The target is a DUF2218 domain-containing protein from Micromonosporaceae: MPTTTATVRTDRPERYIKQLVSHMGRKIPAELATDGTGTLRFPTGGRVTLTPTDGALILLADATDAAGLAAAEDVVARHLIRFAAHEQLTVTWRPVGVDADAEDPR

The starting binder is a nanobody, numbered sequentially along its chain: QVQLQESGGGLVEAGGSLRLSCLGSGLTAYIVLMGWFRQAPGKEREFVASILVPSGRTNYADSVKGRFTISRDNAKNTVYLQMSSLKPEDTAVYYCAGRLSEGRSVWGQGTQVTVSS

Structure prediction before any mutation:
């Protein structure tokens, strides 16, 4: 199952999570948890989780296939960039591996 | 900074069970994936199980499917590995690992699991 993540630097991660969940919740399943974490479920098979941190918004996207992943990534990134036009946010997705990989400290 | 600490290893008879715990501390909101790896003497470290932190989706190595279960306590930044039907071949040092959203990995110190026949 393809999975990507992005770290979006912002002083307002909670604001953008609430705004995105509220906006998307009119069309797709969207949830905001009490800890401020947002979850979006796309009909194309994608899911995006939004987690606030001190100074950043952490995005995790997964989907059943690459096309669904790319669709979810594009929708979330475009909306965040539009909501934060005055900040000029950057969203750069990177893959998340699940097996033993080259970063083994052995 | 993120730190991981394993606990729960030990000696157990074949067919027995153990539960390993991995406690995350520090900037744990950056962790997007947590998992368990193991390394037996003279062998390469191998993947055991993983869990995507926000979503809870799991993956398992074929050698442990049906015997091991990874789970997470959402409130405690703690990941568990429930090991059942243990075999001598499961003897290894078990490492907890976390993947950060920036791409870095963090590792625990390891905990020894020994399965006697």

The site spans a set of target strands, where threonines surround the hydrophobic I58 and L60, with R47 and D62 to one side. A nearby target loop carries R94 and V96 to V98. All structures here are computed, and each effect on binding reflects how a prediction rates the interface, with nothing measured. Mutations are always in the binder, and each mutant is compared with the parent sequence, the best design up to that point.

What does A29V+L33A+R104H do? In CDR1, A29 rests on target T53 and L33 on target V96 and V98, while R104 in CDR3 has no steady contact.

Result: Predicted affinity is lower, and the mutant cannot be placed reliably. Trimming L33 may cost hydrophobic contact.

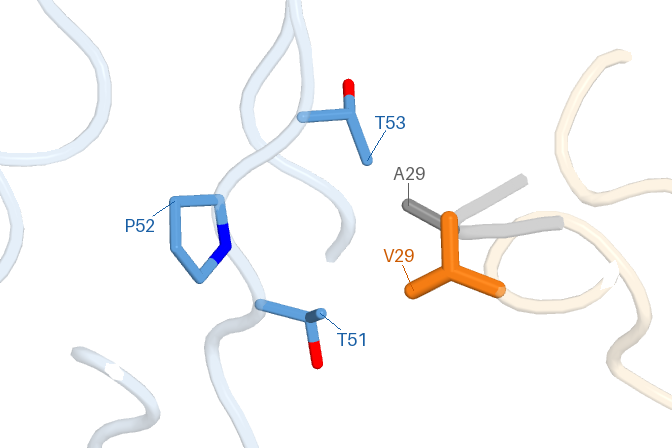
A29V near target T51, P52 and T53, with the old side chain gray, the new one orange and target residues blue. Each close-up shows one of several predicted models, with close polar atoms joined by dashes; some don't hold up in repeat predictions, and the text doesn't count them.

How does S55L+S105D fare? S55 in CDR2 lies against target R47, and S105 in CDR3 grazes target D101 and E103.

Result: This mutant is predicted to bind far more tightly and becomes the parent sequence. L55 reaches across target R47, T49, L60 and D62, while D105 only brushes target P105. Leucine probably buries surface that serine leaves open, outweighing the lost contact between binder F47 and target V98.

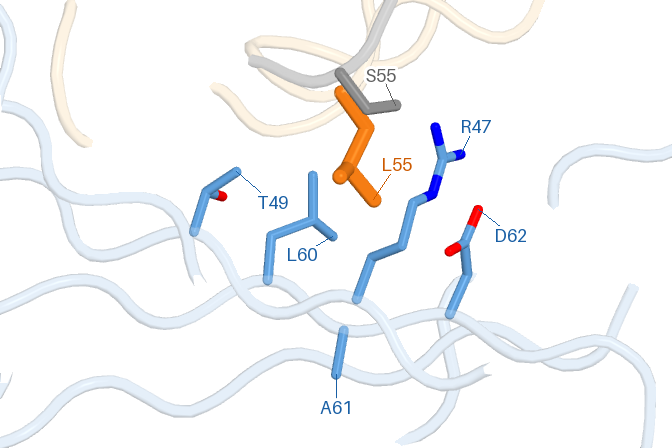
S55L among target R47, T49, L60 and D62.

What about P54N+R57P, both in CDR2? P54 touches target T49. R57 hydrogen-bonds to target T3 and the M1 backbone, and forms a salt bridge with target D62.

Result: The change is computed to be very unfavorable, with no dependable pose. Proline cannot supply arginine's polar bonds and may distort the loop.

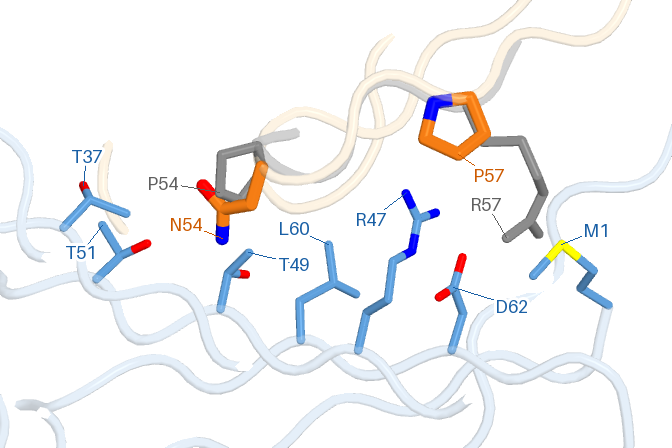
P54N and R57P overlaid on the parent pose, near target M1, T49 and D62.

Where does L55F+S101T lead? L55 covers target R47, T49, L60 and D62. S101 in CDR3 touches target T5 and I58 and hydrogen-bonds to target T7.

Result: The mutant is inferior by the score. F55 adds contact with target V48, and T101 adds a hydrogen bond to target T5, so the contacts do not explain the decline.

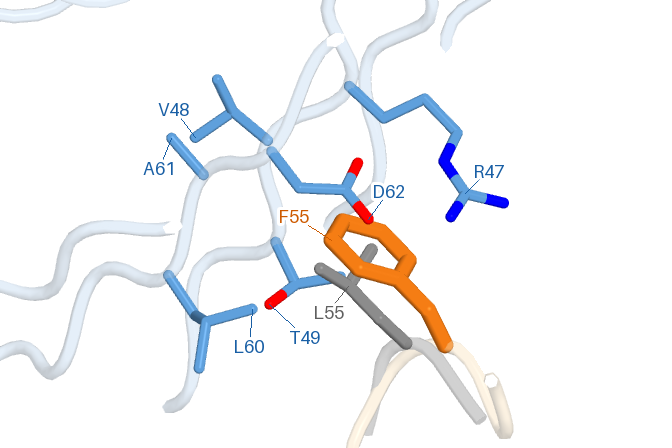
L55F beside target R47, V48, T49 and L60.

What happens with V32M+S101R? V32 in CDR1 sits against target L60 and V96, and S101 bonds to target T7.

Result: Predicted affinity is much lower, and the binding mode is uncertain. Both replacements are longer, and either could crowd the target's strands.

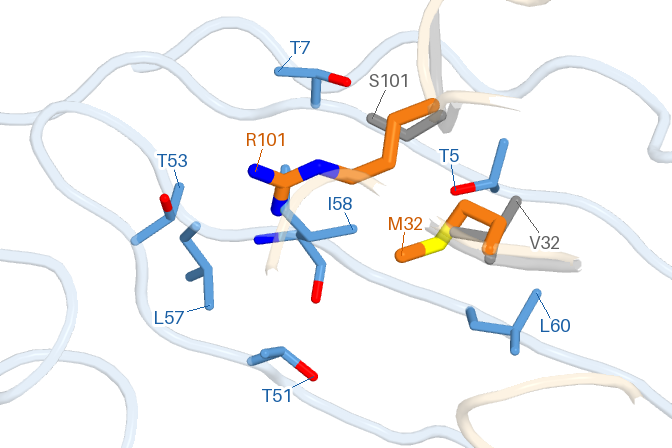
V32M and S101R overlaid on the parent pose, near target T5, T7, I58 and L60.

How does A29G+L55R+N59D compare? A29 skims the area around target T53, L55 covers the patch by target L60, and N59 in CDR2 grazes target V98.

Result: Binding is predicted to be far weaker. R55 forms a salt bridge with target D62, but leaves target T49 and L60 and puts positive charge beside target R47, probably a poor trade. G29 and D59 make little or no contact.

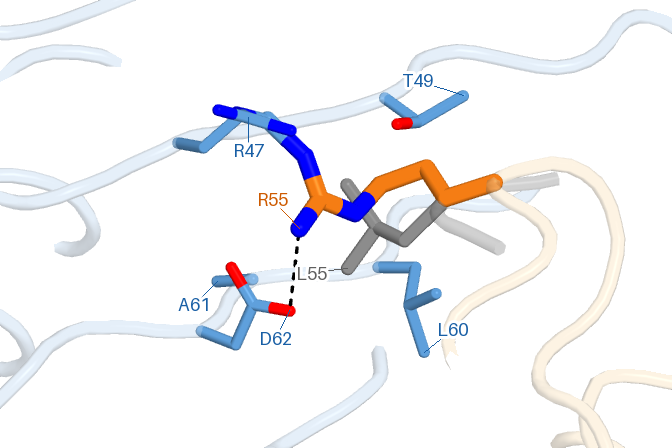
L55R with target R47, T49, L60 and D62.

What is the effect of L55S+S101V? L55 spans target R47, T49, L60 and D62, and S101 bonds to target T7.

Result: By the score this mutant is far inferior, and no trustworthy pose emerges. Serine likely uncovers the leucine's patch, and valine has no hydroxyl to offer target T7.

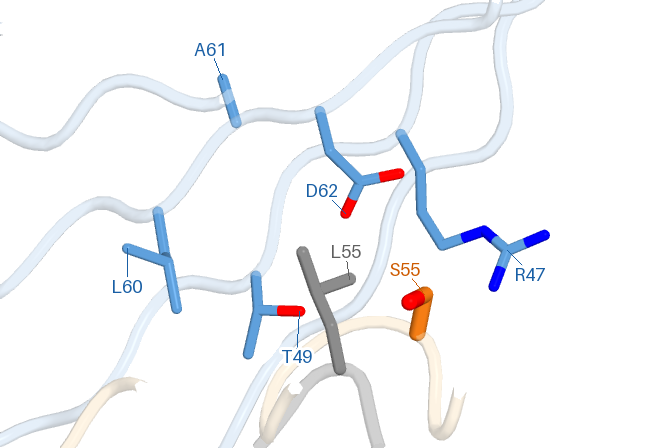
L55S near target R47, T49, L60 and D62.

What comes of V32A+E102A+D105L? V32 meets target L60 and V96. In CDR3, E102 makes a backbone hydrogen bond with target R94, and D105 brushes target P105.

Result: Predicted affinity drops sharply, and the placement is unreliable. A thinner hydrophobic contact at position 32 is one possible cause.

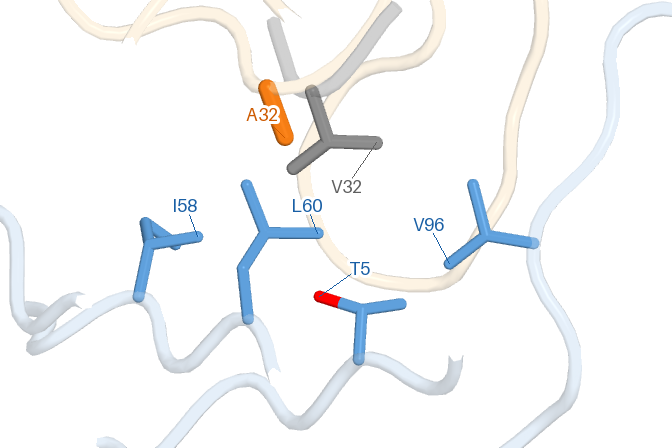
V32A near target L60 and V96.

And L27N+L33K+R99D? L27 in CDR1 has no steady contact, L33 rests on target V96 and V98, and R99 in CDR3 hydrogen-bonds to the backbone of target G97.

Result: The combination is computed to be favorable and becomes the parent sequence. N27 stays free, K33 keeps target V96, and binder D99 keeps the G97 bond. The pose shifts, bringing L55 onto target A61, and S101 replaces E102 in backbone bonding to target R94. The gain may come from this reseating, though no single mutation can be credited.

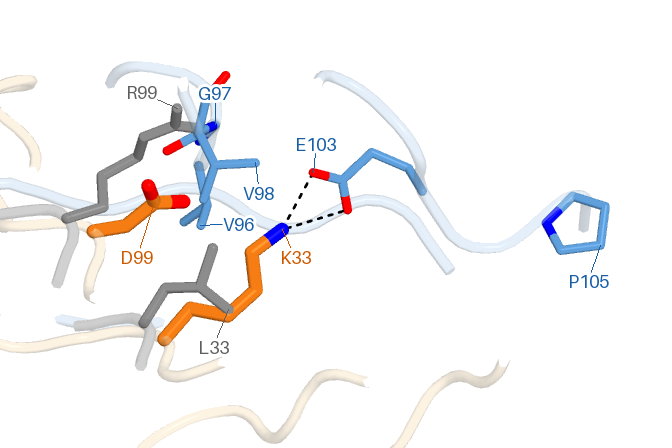
L33K and R99D beside target V96, G97 and V98.

What does R57K+E102V change? R57 bonds to target M1, T3 and D62. E102 now touches target T7 and forms a salt bridge with target R9.

Result: The mutant is predicted to bind more weakly. K57 retains only the D62 salt bridge, and V102 only the T7 contact. Lysine apparently cannot match arginine's spread of hydrogen bonds, though losing R9 may also matter.

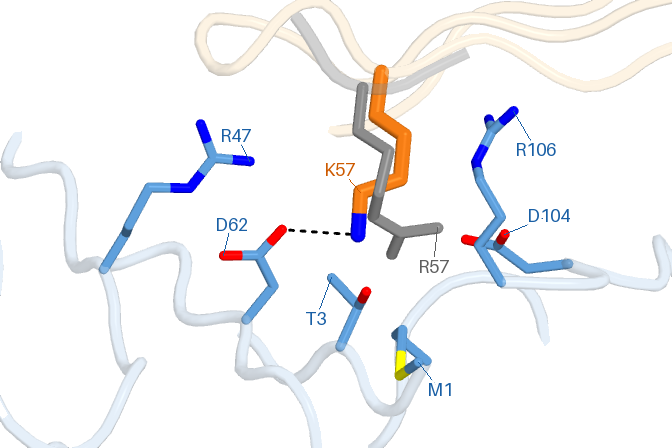
R57K near target M1, T3 and D62.

How does L52Y+L55E+D99I turn out? L52 in CDR2 touches target T3, L55 covers the patch around target L60, and binder D99 bonds to target G97.

Result: Predicted affinity is far lower. Y52 reaches target L60 and V96, but V32 loses L60, and I99 loses the G97 bond. E55 pairs with target R47 while approaching the like-charged target D62. With opposite charges flanking this spot, either sign probably meets some repulsion.

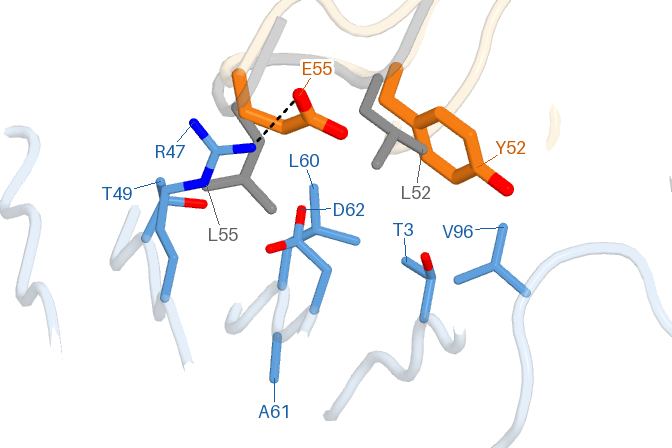
L52Y and L55E among target T3, R47, L60 and D62.

What follows from L52H+R57G? L52 lies against target T3, and R57 bonds to target M1, T3 and D62.

Result: The pair is computed to be strongly unfavorable, leaving the pose in doubt. Glycine removes all of arginine's side-chain bonds, a plausible cause.

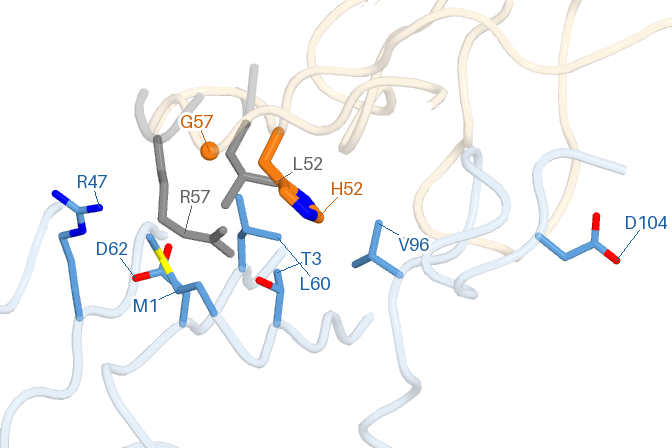
L52H and R57G near target M1, T3 and D62.

What about P54T+D105A? P54 touches target T49, and binder D105 sits near the like-charged target D99.

Result: Predicted affinity is higher, and this mutant becomes the parent sequence. T54 adds a hydrogen bond to target T49, L55 gains a backbone bond with target R47, and framework W107 meets target P105. The new bonds and the removal of charge repulsion by A105 may both help.

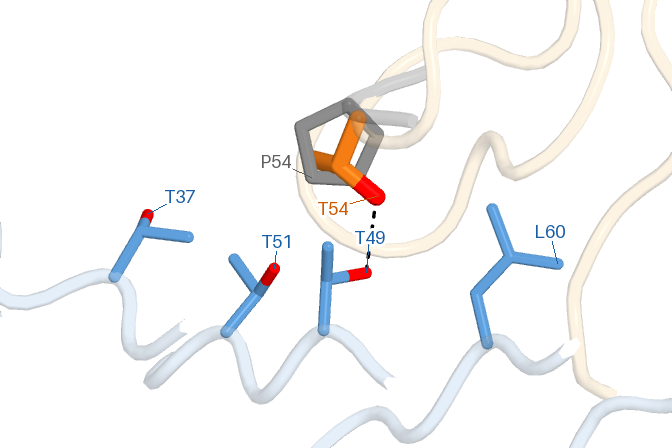
P54T beside target T49, T51 and L60.

How does V32W+S50D+L100F fare? V32 contacts target L60 and V96, S50 in CDR2 has no steady partner, and L100 in CDR3 makes a backbone bond with target R94.

Result: The mutant is predicted to bind much more weakly and finds no reliable pose. Tryptophan may be too large for valine's space, though the other mutations could contribute.

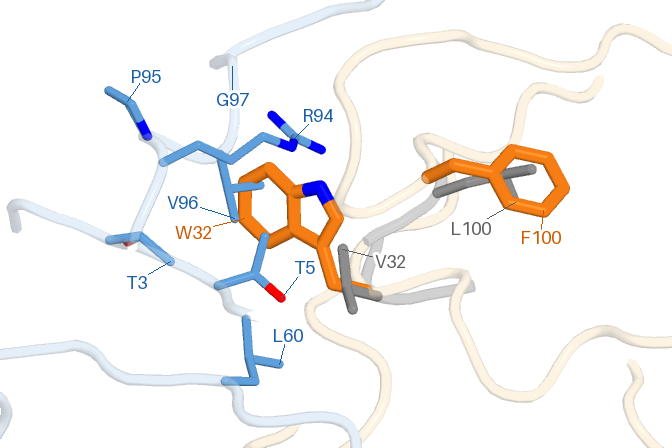
V32W and L100F overlaid on the parent pose, near target L60, R94 and V96.

What happens with L52F+L100D+S101R? L52 touches target T3. L100 and S101 make backbone bonds with target R94, and S101 also meets target T7 and I58.

Result: This design is far inferior by the score, with an unresolved binding mode. Both mutants containing R101 behave this way, hinting at limited room there.

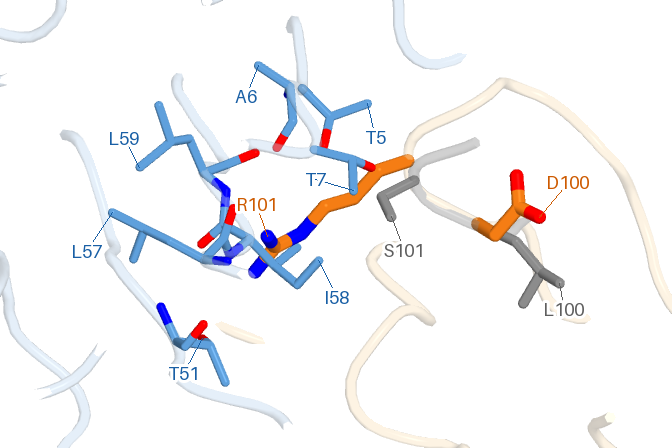
L100D and S101R overlaid on the parent pose, near target T5, T7 and I58.

Where does K33V+T54P+L55S lead? K33 touches target V96 and bonds to the target G97 backbone. T54 bonds to target T49, and L55 covers the adjoining patch.

Result: Predicted affinity falls steeply. V33 and P54 pick up target V98 and L60, respectively, but lose their hydrogen bonds, and S55 merely grazes target R47. The vacated leucine patch is a likely contributor.

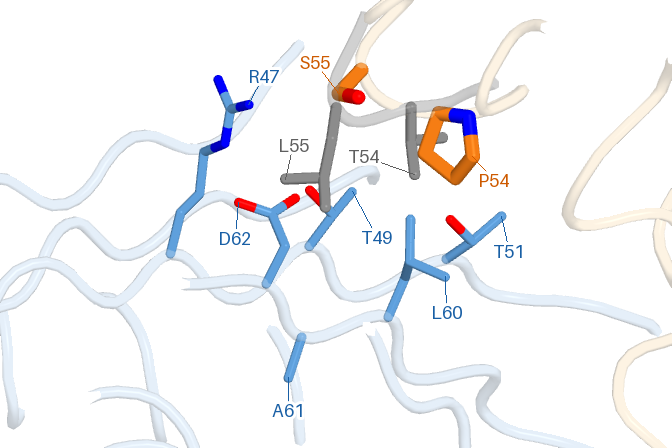
T54P and L55S near target R47, T49, L60 and D62.

What does Y30H+K33G do? Y30 in CDR1 lies on target T53 and I58 and hydrogen-bonds to target R9, while K33 engages target V96 and G97.

Result: Much weaker binding is predicted, without a credible pose. Shortening both side chains probably loosens the hold of CDR1.

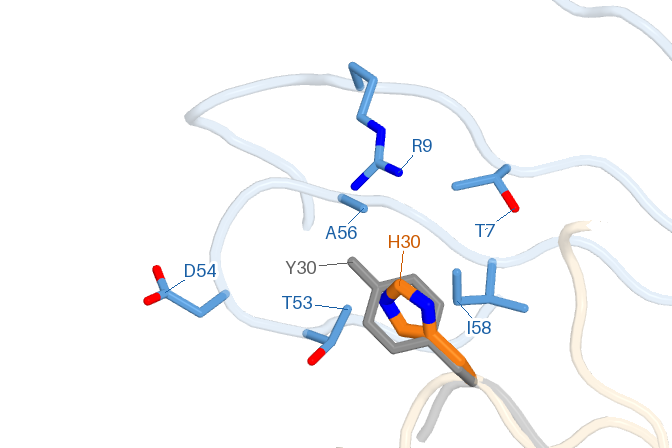
Y30H overlaid on the parent pose, near target R9, T53 and I58.

How does L55A+N59M compare? L55 contacts target R47, T49, L60, A61 and D62, while N59 brushes target V98.

Result: The change is computed to be very unfavorable. A55 only skims its patch, and M59 finds no steady partner. Since N59 makes so little contact, the loss of leucine is the likelier cause.

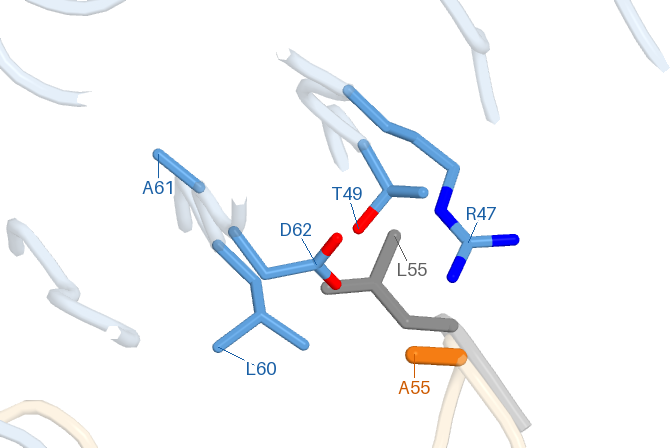
L55A among target R47, L60 and D62.

What is the effect of L52Q+T54P? L52 rests on target T3, and T54 bonds to target T49.

Result: Predicted affinity is far lower. Q52 hydrogen-bonds to target T3 and D62, but P54 loses the T49 bond, and L55 loses target A61, D62 and its backbone bond with R47. Disturbing the neighbors of L55 seems to unseat it.

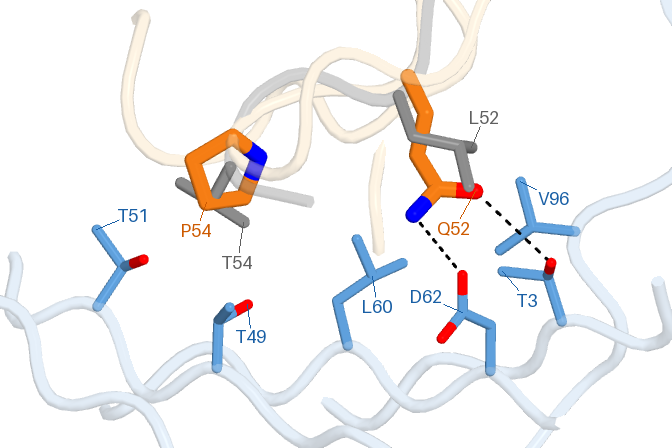
L52Q and T54P near target T3, T49 and D62.

The best design overall carries L27N+L33K+P54T+S55L+R99D+S105A. It has a confidently modelled interface and is predicted to bind far more tightly than the starting nanobody: QVQLQESGGGLVEAGGSLRLSCLGSGNTAYIVKMGWFRQAPGKEREFVASILVTLGRTNYADSVKGRFTISRDNAKNTVYLQMSSLKPEDTAVYYCAGDLSEGRAVWGQGTQVTVSS

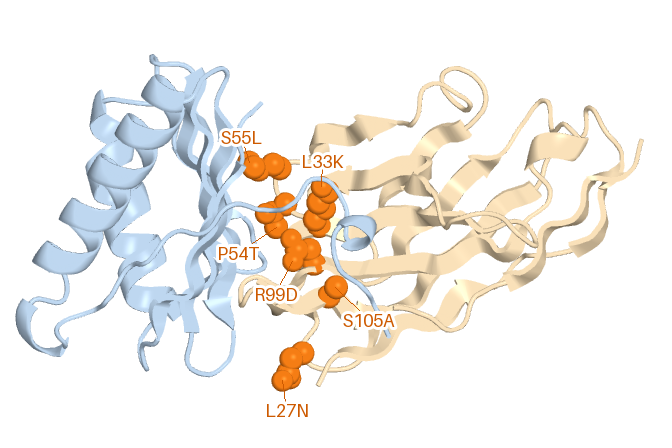
The final complex, with the target pale blue, the binder pale orange and side chains that differ from the start as orange spheres.

What does this target want from a binder? The predictions favor a CDR2 with leucine at 55, covering target T49 and L60 between R47 and D62. Beside it they favor threonine at 54 to bond with target T49, arginine at 57 to reach target M1, T3 and D62, and leucine at 52 against target T3.

In CDR1, the favored design sets Y30 on target I58 and R9, a compact V32 against target L60 and V96, and K33 along target V96 and G97. In CDR3, it has a small hydroxyl side chain at 101 for target T7, backbone bonds from positions 100 and 101 to target R94, and binder D99 in a salt bridge with that same arginine.

The predictions argue against small or charged residues at 55, bulky ones at 32 and 101, and replacing R57. An acid at 105 may also be best avoided when binder position 99 is acidic, since it then lies near target D99. Mutations were always tried in groups, so each preference is an inference, best supported at position 55.